Substitutions in a minibinder against a barstar family protein

The target was a barstar family protein from uncultured Friedmanniella sp.

Target sequence: MAGEEPGADGLTWLEPDQLGEALALWRAEHPEGTVLELRGERAADRSAFFDEAATAWSLPSWFGRNWDALYDALNDLSWLDRPACLLVVHRADRLLRDSPEQREVLLRVLADASRRWADNPGPGTFTTLLVTDGDTAGG

Starting binder sequence: MSEKERRERMREEYAAESYRALKAAEKTLGEDELRRLYESIIERLREMGALIVASMLERRFERVIRRRRAQ

Predicted starting complex, target first:
Amino acid sequence: MAGEEPGADGLTWLEPDQLGEALALWRAEHPEGTVLELRGERAADRSAFFDEAATAWSLPSWFGRNWDALYDALNDLSWLDRPACLLVVHRADRLLRDSPEQREVLLRVLADASRRWADNPGPGTFTTLLVTDGDTAGG
Amino acid sequence: MSEKERRERMREEYAAESYRALKAAEKTLGEDELRRLYESIIERLREMGALIVASMLERRFERVIRRRRAQ
């Protein structure tokens, strides 16, 4: 079976030149939503990920810097004071590349949060776009 | 403006315009006509190379129909 169906697990992978139209569609659908960004090249290991996320997402100072705390925050979204949230991860192939097991945990956390919001009635949503490096050949 | 940048801007504009048209149609069209409109727009998006947006609209159509059935 071909595993080529993007977004089936709550995550959408796209190339850099597809981001503009995906953002345009999402912003038209959620004009008062919030876009969070993460630079995958700045988040090569667990500590770097939490440093980058705390800054880029303005996580509160009491945030526990662990995966359980992140899952709870993403299923609540209260610190953003907005009903719709889009996370854009740039150079997502580099995200947690030094920590493959942690990368799998993070991707599961993101996917599970998206599914939980999609299953709930109401205006809230959480969606993740994973933007590739743009240089898949590596050379 | 490069040709690549021009095509990217066209996809952005068409995606946003398409959403607005679909949102308006959802207020008035029945399921069959709405499906035809979604399919037409999705086909054009694929022709323009906006494959991810086409997929996003496919999933949106499914959600819209599911919500109508639940009413």

All structures and binding changes described here were predicted by computation, and none was measured.

The first variant, K4L/R59E, was predicted to be a large regression from the starting design. Binder K4 had only grazed target D17, while R59 had donated a hydrogen bond to the backbone of target P6. Glutamate cannot donate that bond, and it brings negative charge toward an acidic target. The variant could not be placed reliably, so its new contacts were unknown.

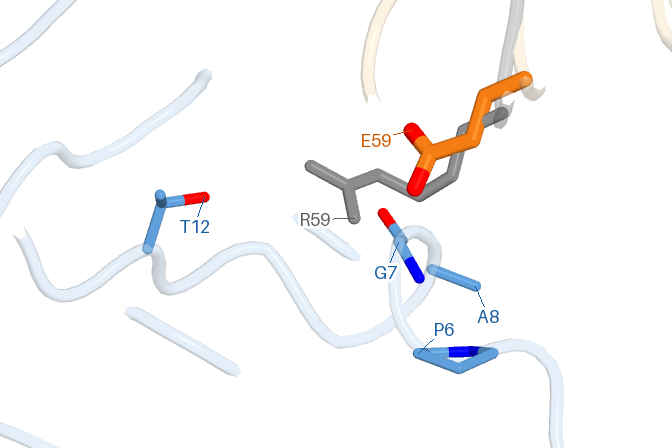
R59E near target P6, G7, A8 and T12, with the old side chain in gray, the new one in orange and target residues in blue. Only one of the repeated predictions is pictured each time, with dashes for its possible hydrogen bonds; the text follows the consensus of the predictions, so the two can differ.

With E8V/R59E, predicted binding fell sharply, and the complex was again uncertain. Valine removed a potentially repulsive charge at binder position 8, close to target D17, but any relief was insufficient. The substitution shared with the previous variant, R59E, was the natural suspect, although it was never tested alone.

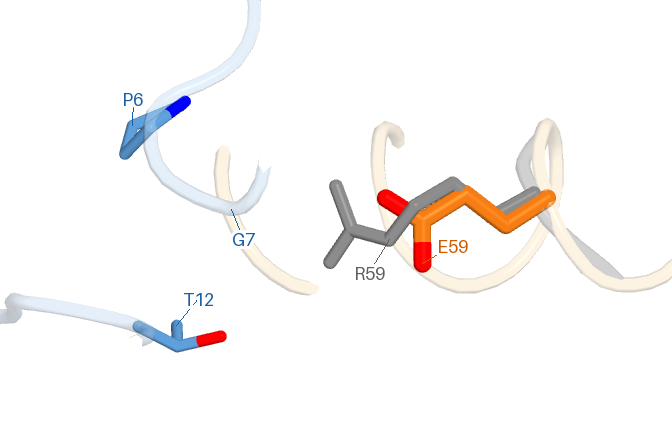
R59E beside target P6, G7 and T12.

For E12Q/R59M, the computed verdict was strongly unfavorable. Binder E12 had rested against target G20 and E21, and glutamine kept its shape without its charge. Methionine kept much of the length of R59 but could not make its hydrogen bond. No dependable arrangement emerged, which suggested that position 59 could be upset even without a charge reversal, unless E12Q was responsible.

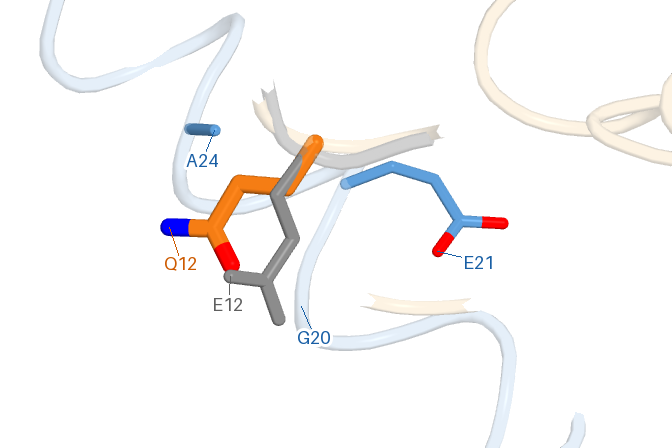
E12Q near target G20, E21 and A24, with the variant overlaid on the earlier pose.

Introducing K4P/M56H greatly decreased the predicted affinity and left the binding mode unresolved. Binder M56, in the third helix, had lain against target A22 and L25, a nonpolar surface better suited to flexible methionine than to a polar ring. Proline at position 4 might also have disturbed the beginning of the first helix.

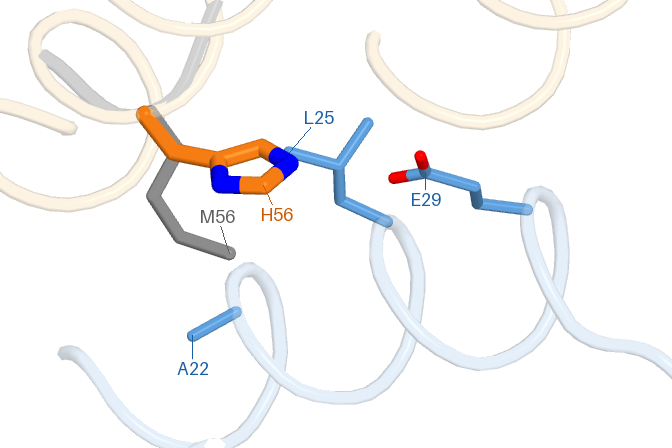
M56H near target A22, L25 and E29, with the variant overlaid on the earlier pose.

A50T/I52F ranked far below the starting design in predicted binding. Binder A50, in the loop before the third helix, had touched target E21, and I52 had fitted against target L14 and Q18. Both replacements added bulk, so crowding was a plausible cause, but the modelled complex was too uncertain to show it.

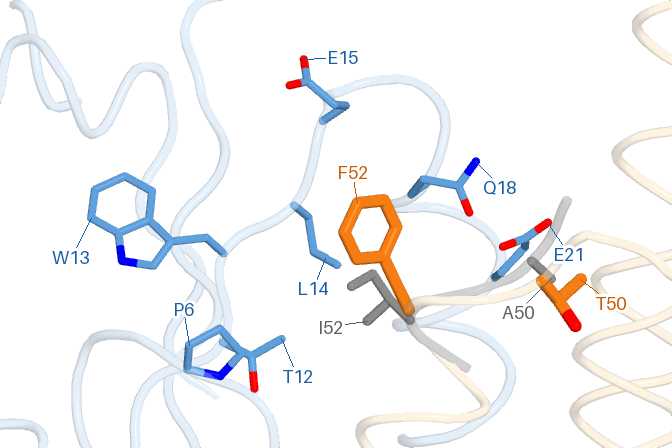
I52F and A50T near target T12, L14, Q18 and E21.

E12R/Y19D lowered the computed binding. Binder R12 kept the contacts with target G20 and E21 and reached A24 as well. In the first helix, Y19 had covered target L25, A28 and E29, whereas D19 retained only A28. Elsewhere, binder K23 gained a hydrogen bond to the backbone of target A28, but A50 and V53 lost contact with target E21 and A22, respectively. A short acidic side chain was probably a poor match for a patch combining leucine and glutamate.

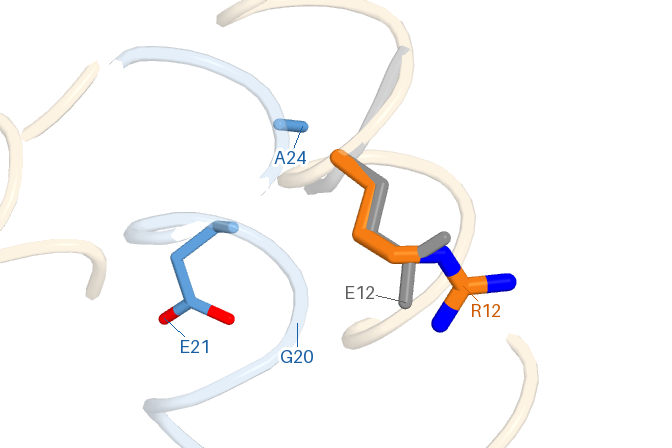
E12R beside target G20, E21 and A24.

The prediction for Y19L/L57F was unfavorable. Both new side chains kept their predecessors' partners, L19 meeting target L25, A28 and E29 and F57 meeting target L25, but the binder shifted. Its R66 and R67 gained polar bonds to target D119 and N120, while R11 lost its hydrogen bond to the backbone of target D17 and its packing with E21. Reshaping the surface around target L25 seemed to have traded away a more valuable anchor.

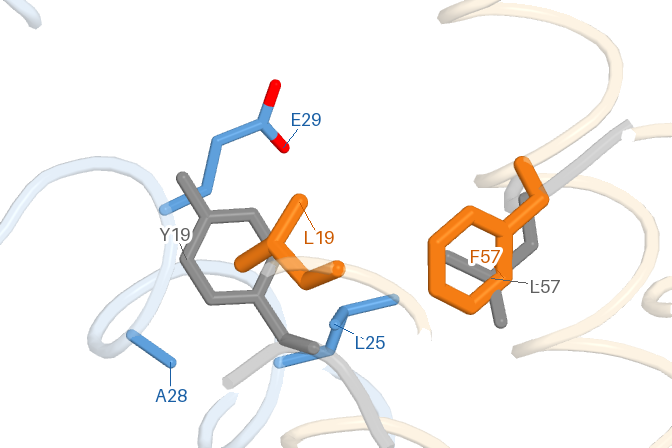
Y19L and L57F around target L25, A28 and E29.

Introducing I52V/S55Q increased the predicted affinity, and this variant became the best design so far. Binder V52, shorter than isoleucine by one carbon, still sat against target L14 and Q18. Neither serine nor glutamine at position 55 touched the target consistently. Valine may have fitted more easily, and glutamine favors a helix more than serine does, but the contacts did not explain the gain. Both substitutions were carried forward.

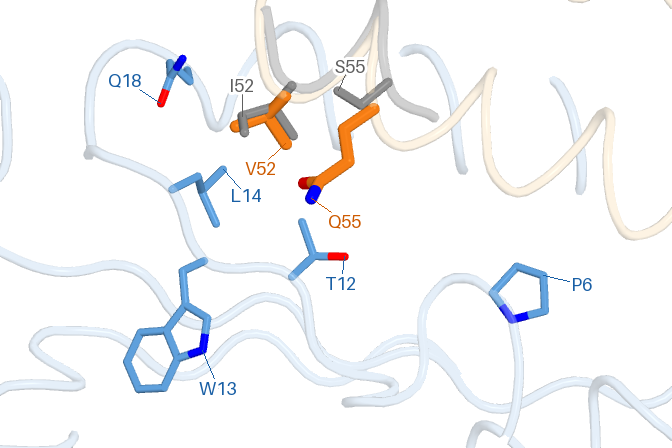
I52V and S55Q with target T12, L14 and Q18.

V53I/R59K was a large predicted regression from the best design so far, with no trustworthy placement on the target. Binder V53 had nestled against target E21 and A22, and R59 in this background had formed a salt bridge with target D9. Both substitutions were conservative, so either the space at position 53 was tight or lysine could not reproduce the reach and bonding geometry of arginine, or both.

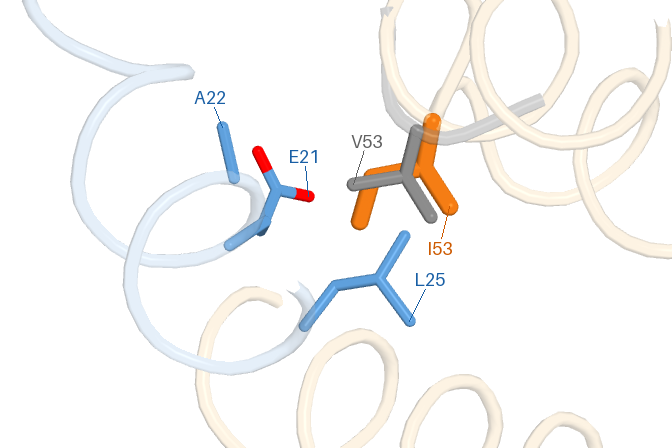
V53I beside target E21, A22 and L25.

With V52N/V53N, computed binding dropped steeply and the binder found no well-defined position. The two valines had presented a continuous nonpolar surface to target L14, Q18, E21 and A22. Asparagine is similar in size, but its amide is costly to bury without hydrogen bond partners, and it is a poor helix former.

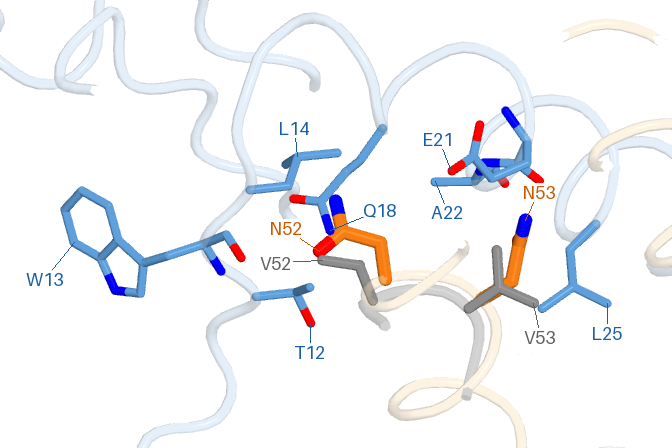
V52N and V53N near target L14, Q18, E21 and A22, with the variant overlaid on the earlier pose.

For E12Y/R59S, the predicted verdict was strongly unfavorable. Binder Y12 still touched target E21 and A24 but no longer G20, and S59 lost the salt bridge to target D9 without finding another steady partner. Binder E8 also came up against the like-charged target D17. The missing salt bridge offered one explanation, though the ring at position 12 could have contributed.

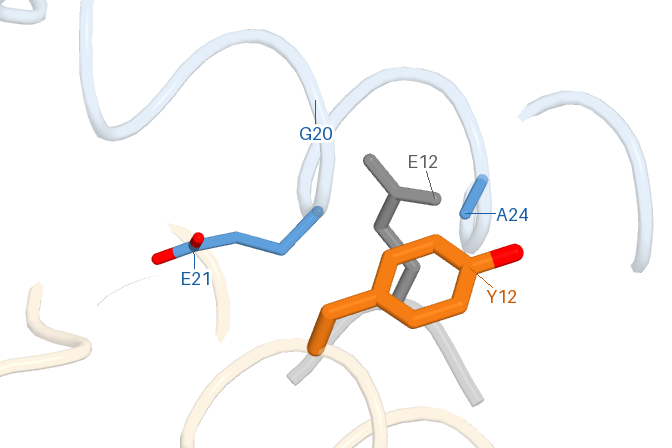
E12Y beside target G20, E21 and A24.

Introducing L51R/V53R greatly decreased the expected affinity, and no credible complex was obtained. Binder L51 had only brushed target Q18, whereas V53 had sat directly against target E21 and A22. Arginine might appear a good partner for that glutamate, but a long, charged side chain probably could not fit where valine had been.

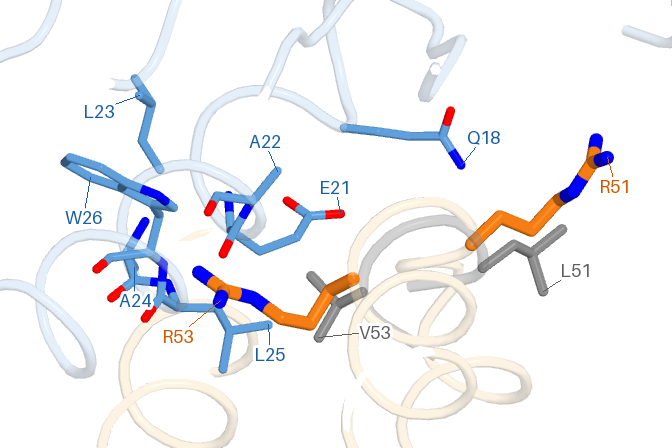
V53R and L51R near target Q18, E21, A22 and L25, with the variant overlaid on the earlier pose.

Y19F/R67V produced essentially no predicted change from the best design so far and was not retained. Binder F19 covered target L25, A28 and E29 as tyrosine had, which implied that the hydroxyl was dispensable. V67 gave up a marginal contact with target A118, and binder E12 lost contact with target A24, without an evident net cost.

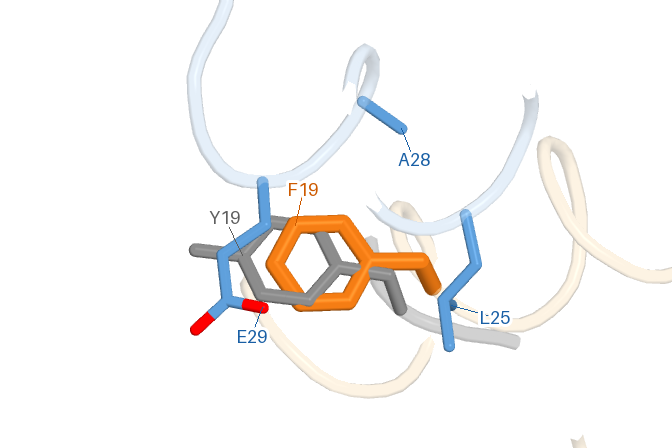
Y19F against target L25, A28 and E29.

E12N/A50N lowered modelled binding severely and left the binder's position in doubt. Binder E12 had extended along target G20, E21 and A24, and A50 had met target E21 from the loop. Asparagine shortened the first side chain and enlarged the second, so either could have spoiled the fit around E21.

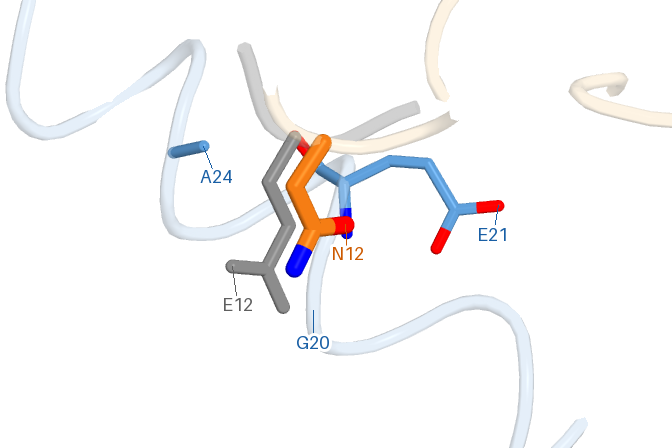
E12N beside target G20, E21 and A24.

The computed verdict on V53R/M56I was also strongly unfavorable, with no reliable structure to inspect. Arginine again replaced the compact valine facing target E21 and A22, while branched isoleucine replaced the pliable methionine over target A22 and L25. Isoleucine, asparagine and arginine at binder position 53 had now all accompanied large losses, suggesting a need for a small nonpolar side chain.

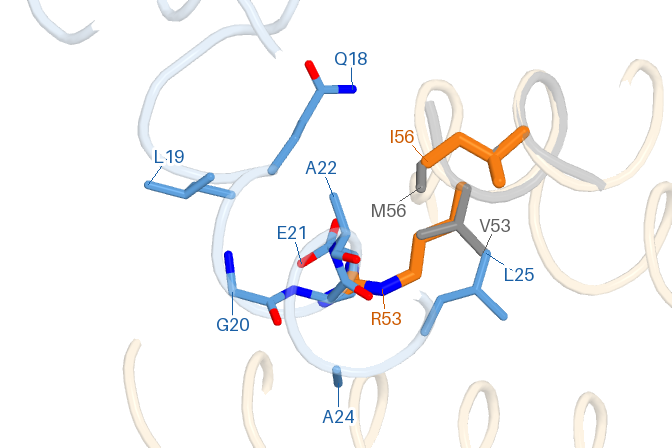
V53R and M56I near target E21, A22 and L25, with the variant overlaid on the earlier pose.

Introducing Y19A/R60Q increased the predicted affinity, and both substitutions were kept in the new best design so far. Despite its size, binder A19 still touched target L25, A28 and E29, and binder A15 and V53 both gained contact with target L25. Q60 replaced a salt bridge to target E29 with a hydrogen bond. Removing the ring may have let the helices settle closer around L25, although binder E8 also approached target D17 and the share of each substitution was unknown.

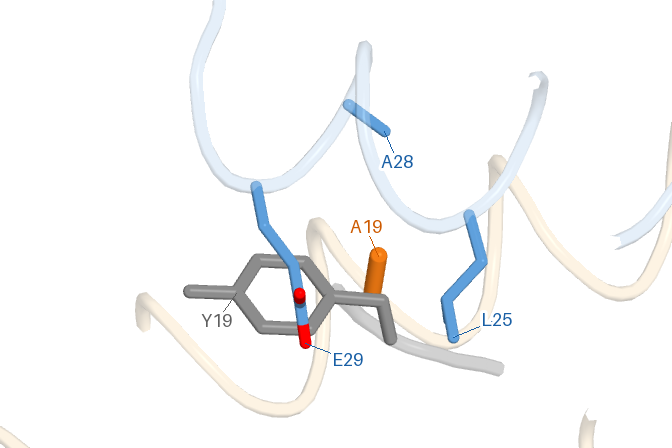
Y19A against target L25, A28 and E29.

K27R/V64I was about level with the best design so far in predicted binding and was not adopted. Neither binder position, one in the first helix and one in the third, made steady contact with the target before or after. Conservative substitutions away from the interface evidently mattered little.

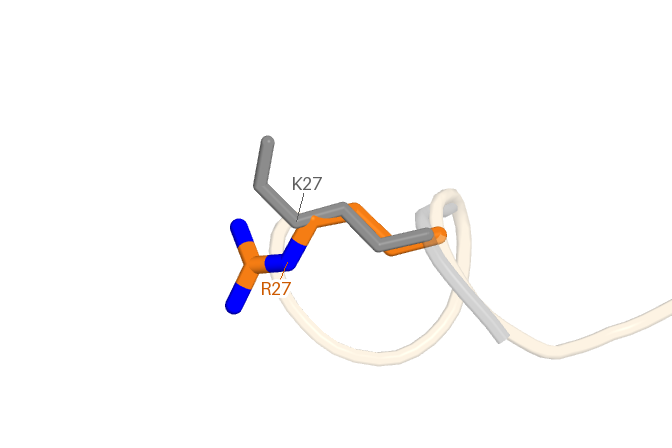
K27R, with no target residue close enough to be drawn.

A19I/R63M lowered the computed binding. Binder I19 touched target L25, A28 and E29 as alanine had, and M63 lay against target A118, which arginine had only skimmed. Binder R20 and M56 gained contacts with target A28 and L129, respectively, but A16 parted from target A24. Branched isoleucine may have propped the first helix away from the target, or the lost positive charge may have mattered. Added contacts did not ensure a better prediction.

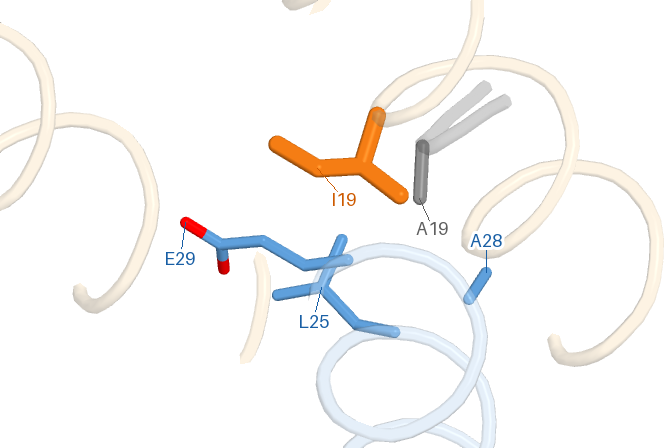
A19I against target L25, A28 and E29.

For E8R/Q60L, the predicted verdict was neutral, and the variant was not kept. Binder R8 removed the like-charge pairing with target D17 but made only glancing contact with D17 and E21. L60 lost the hydrogen bond to target E29 and scarcely reached it. Either a small gain offset a small loss, or neither interaction counted for much.

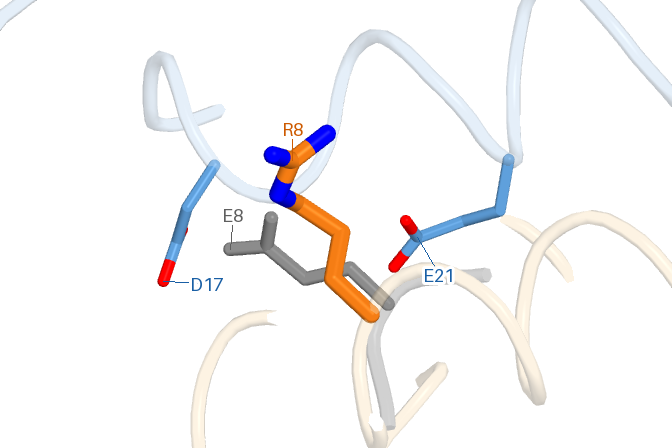
E8R near target D17 and E21.

The best design overall carried Y19A/I52V/S55Q/R60Q. It was predicted to bind better than the starting design, and its interface was modelled with confidence.

Final binder sequence: MSEKERRERMREEYAAESARALKAAEKTLGEDELRRLYESIIERLREMGALVVAQMLERQFERVIRRRRAQ

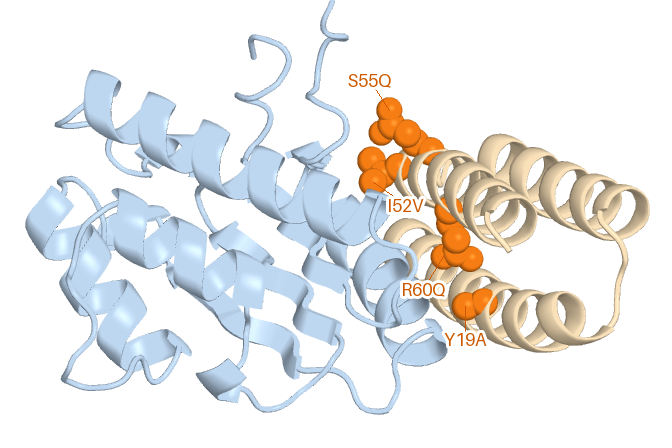
The final complex, with the target in pale blue, the binder in pale orange and the side chains that differ from the start as orange spheres.

The predictions favored a binder whose first and third helices fitted closely around the target helix bearing E21, A22 and L25. Binder V53, M56 and L57, together with A15 and A19, surrounded target L25, while V52 met target L14 and Q18 and A16 met target A24. Compact nonpolar side chains suited positions 52 and 53, and methionine suited position 56. At position 19, alanine belonged to the best design and tyrosine and phenylalanine appeared interchangeable, whereas aspartate, leucine and isoleucine each accompanied a loss.

Polar contacts bordered this core. Binder R11 formed a salt bridge with target E21 and a hydrogen bond to the backbone of target D17, and E12 lay along target G20 and E21. At the other end, binder K23 and Q60 hydrogen-bonded to target E29, though the bond from position 60 did not appear essential. The predictions also favored keeping R59, since every variant that replaced it fared far worse, even though it was not among the final design's main contacts.

The changes to avoid, by these predictions, were bulk or polarity at binder positions 50, 52 and 53, replacement of E12, M56 or R59, and shifts that pulled R11 off the target. Because every substitution was tested with a partner, these preferences remained inferences, but they pointed to close fit as more valuable than extra contacts or extra positive charge.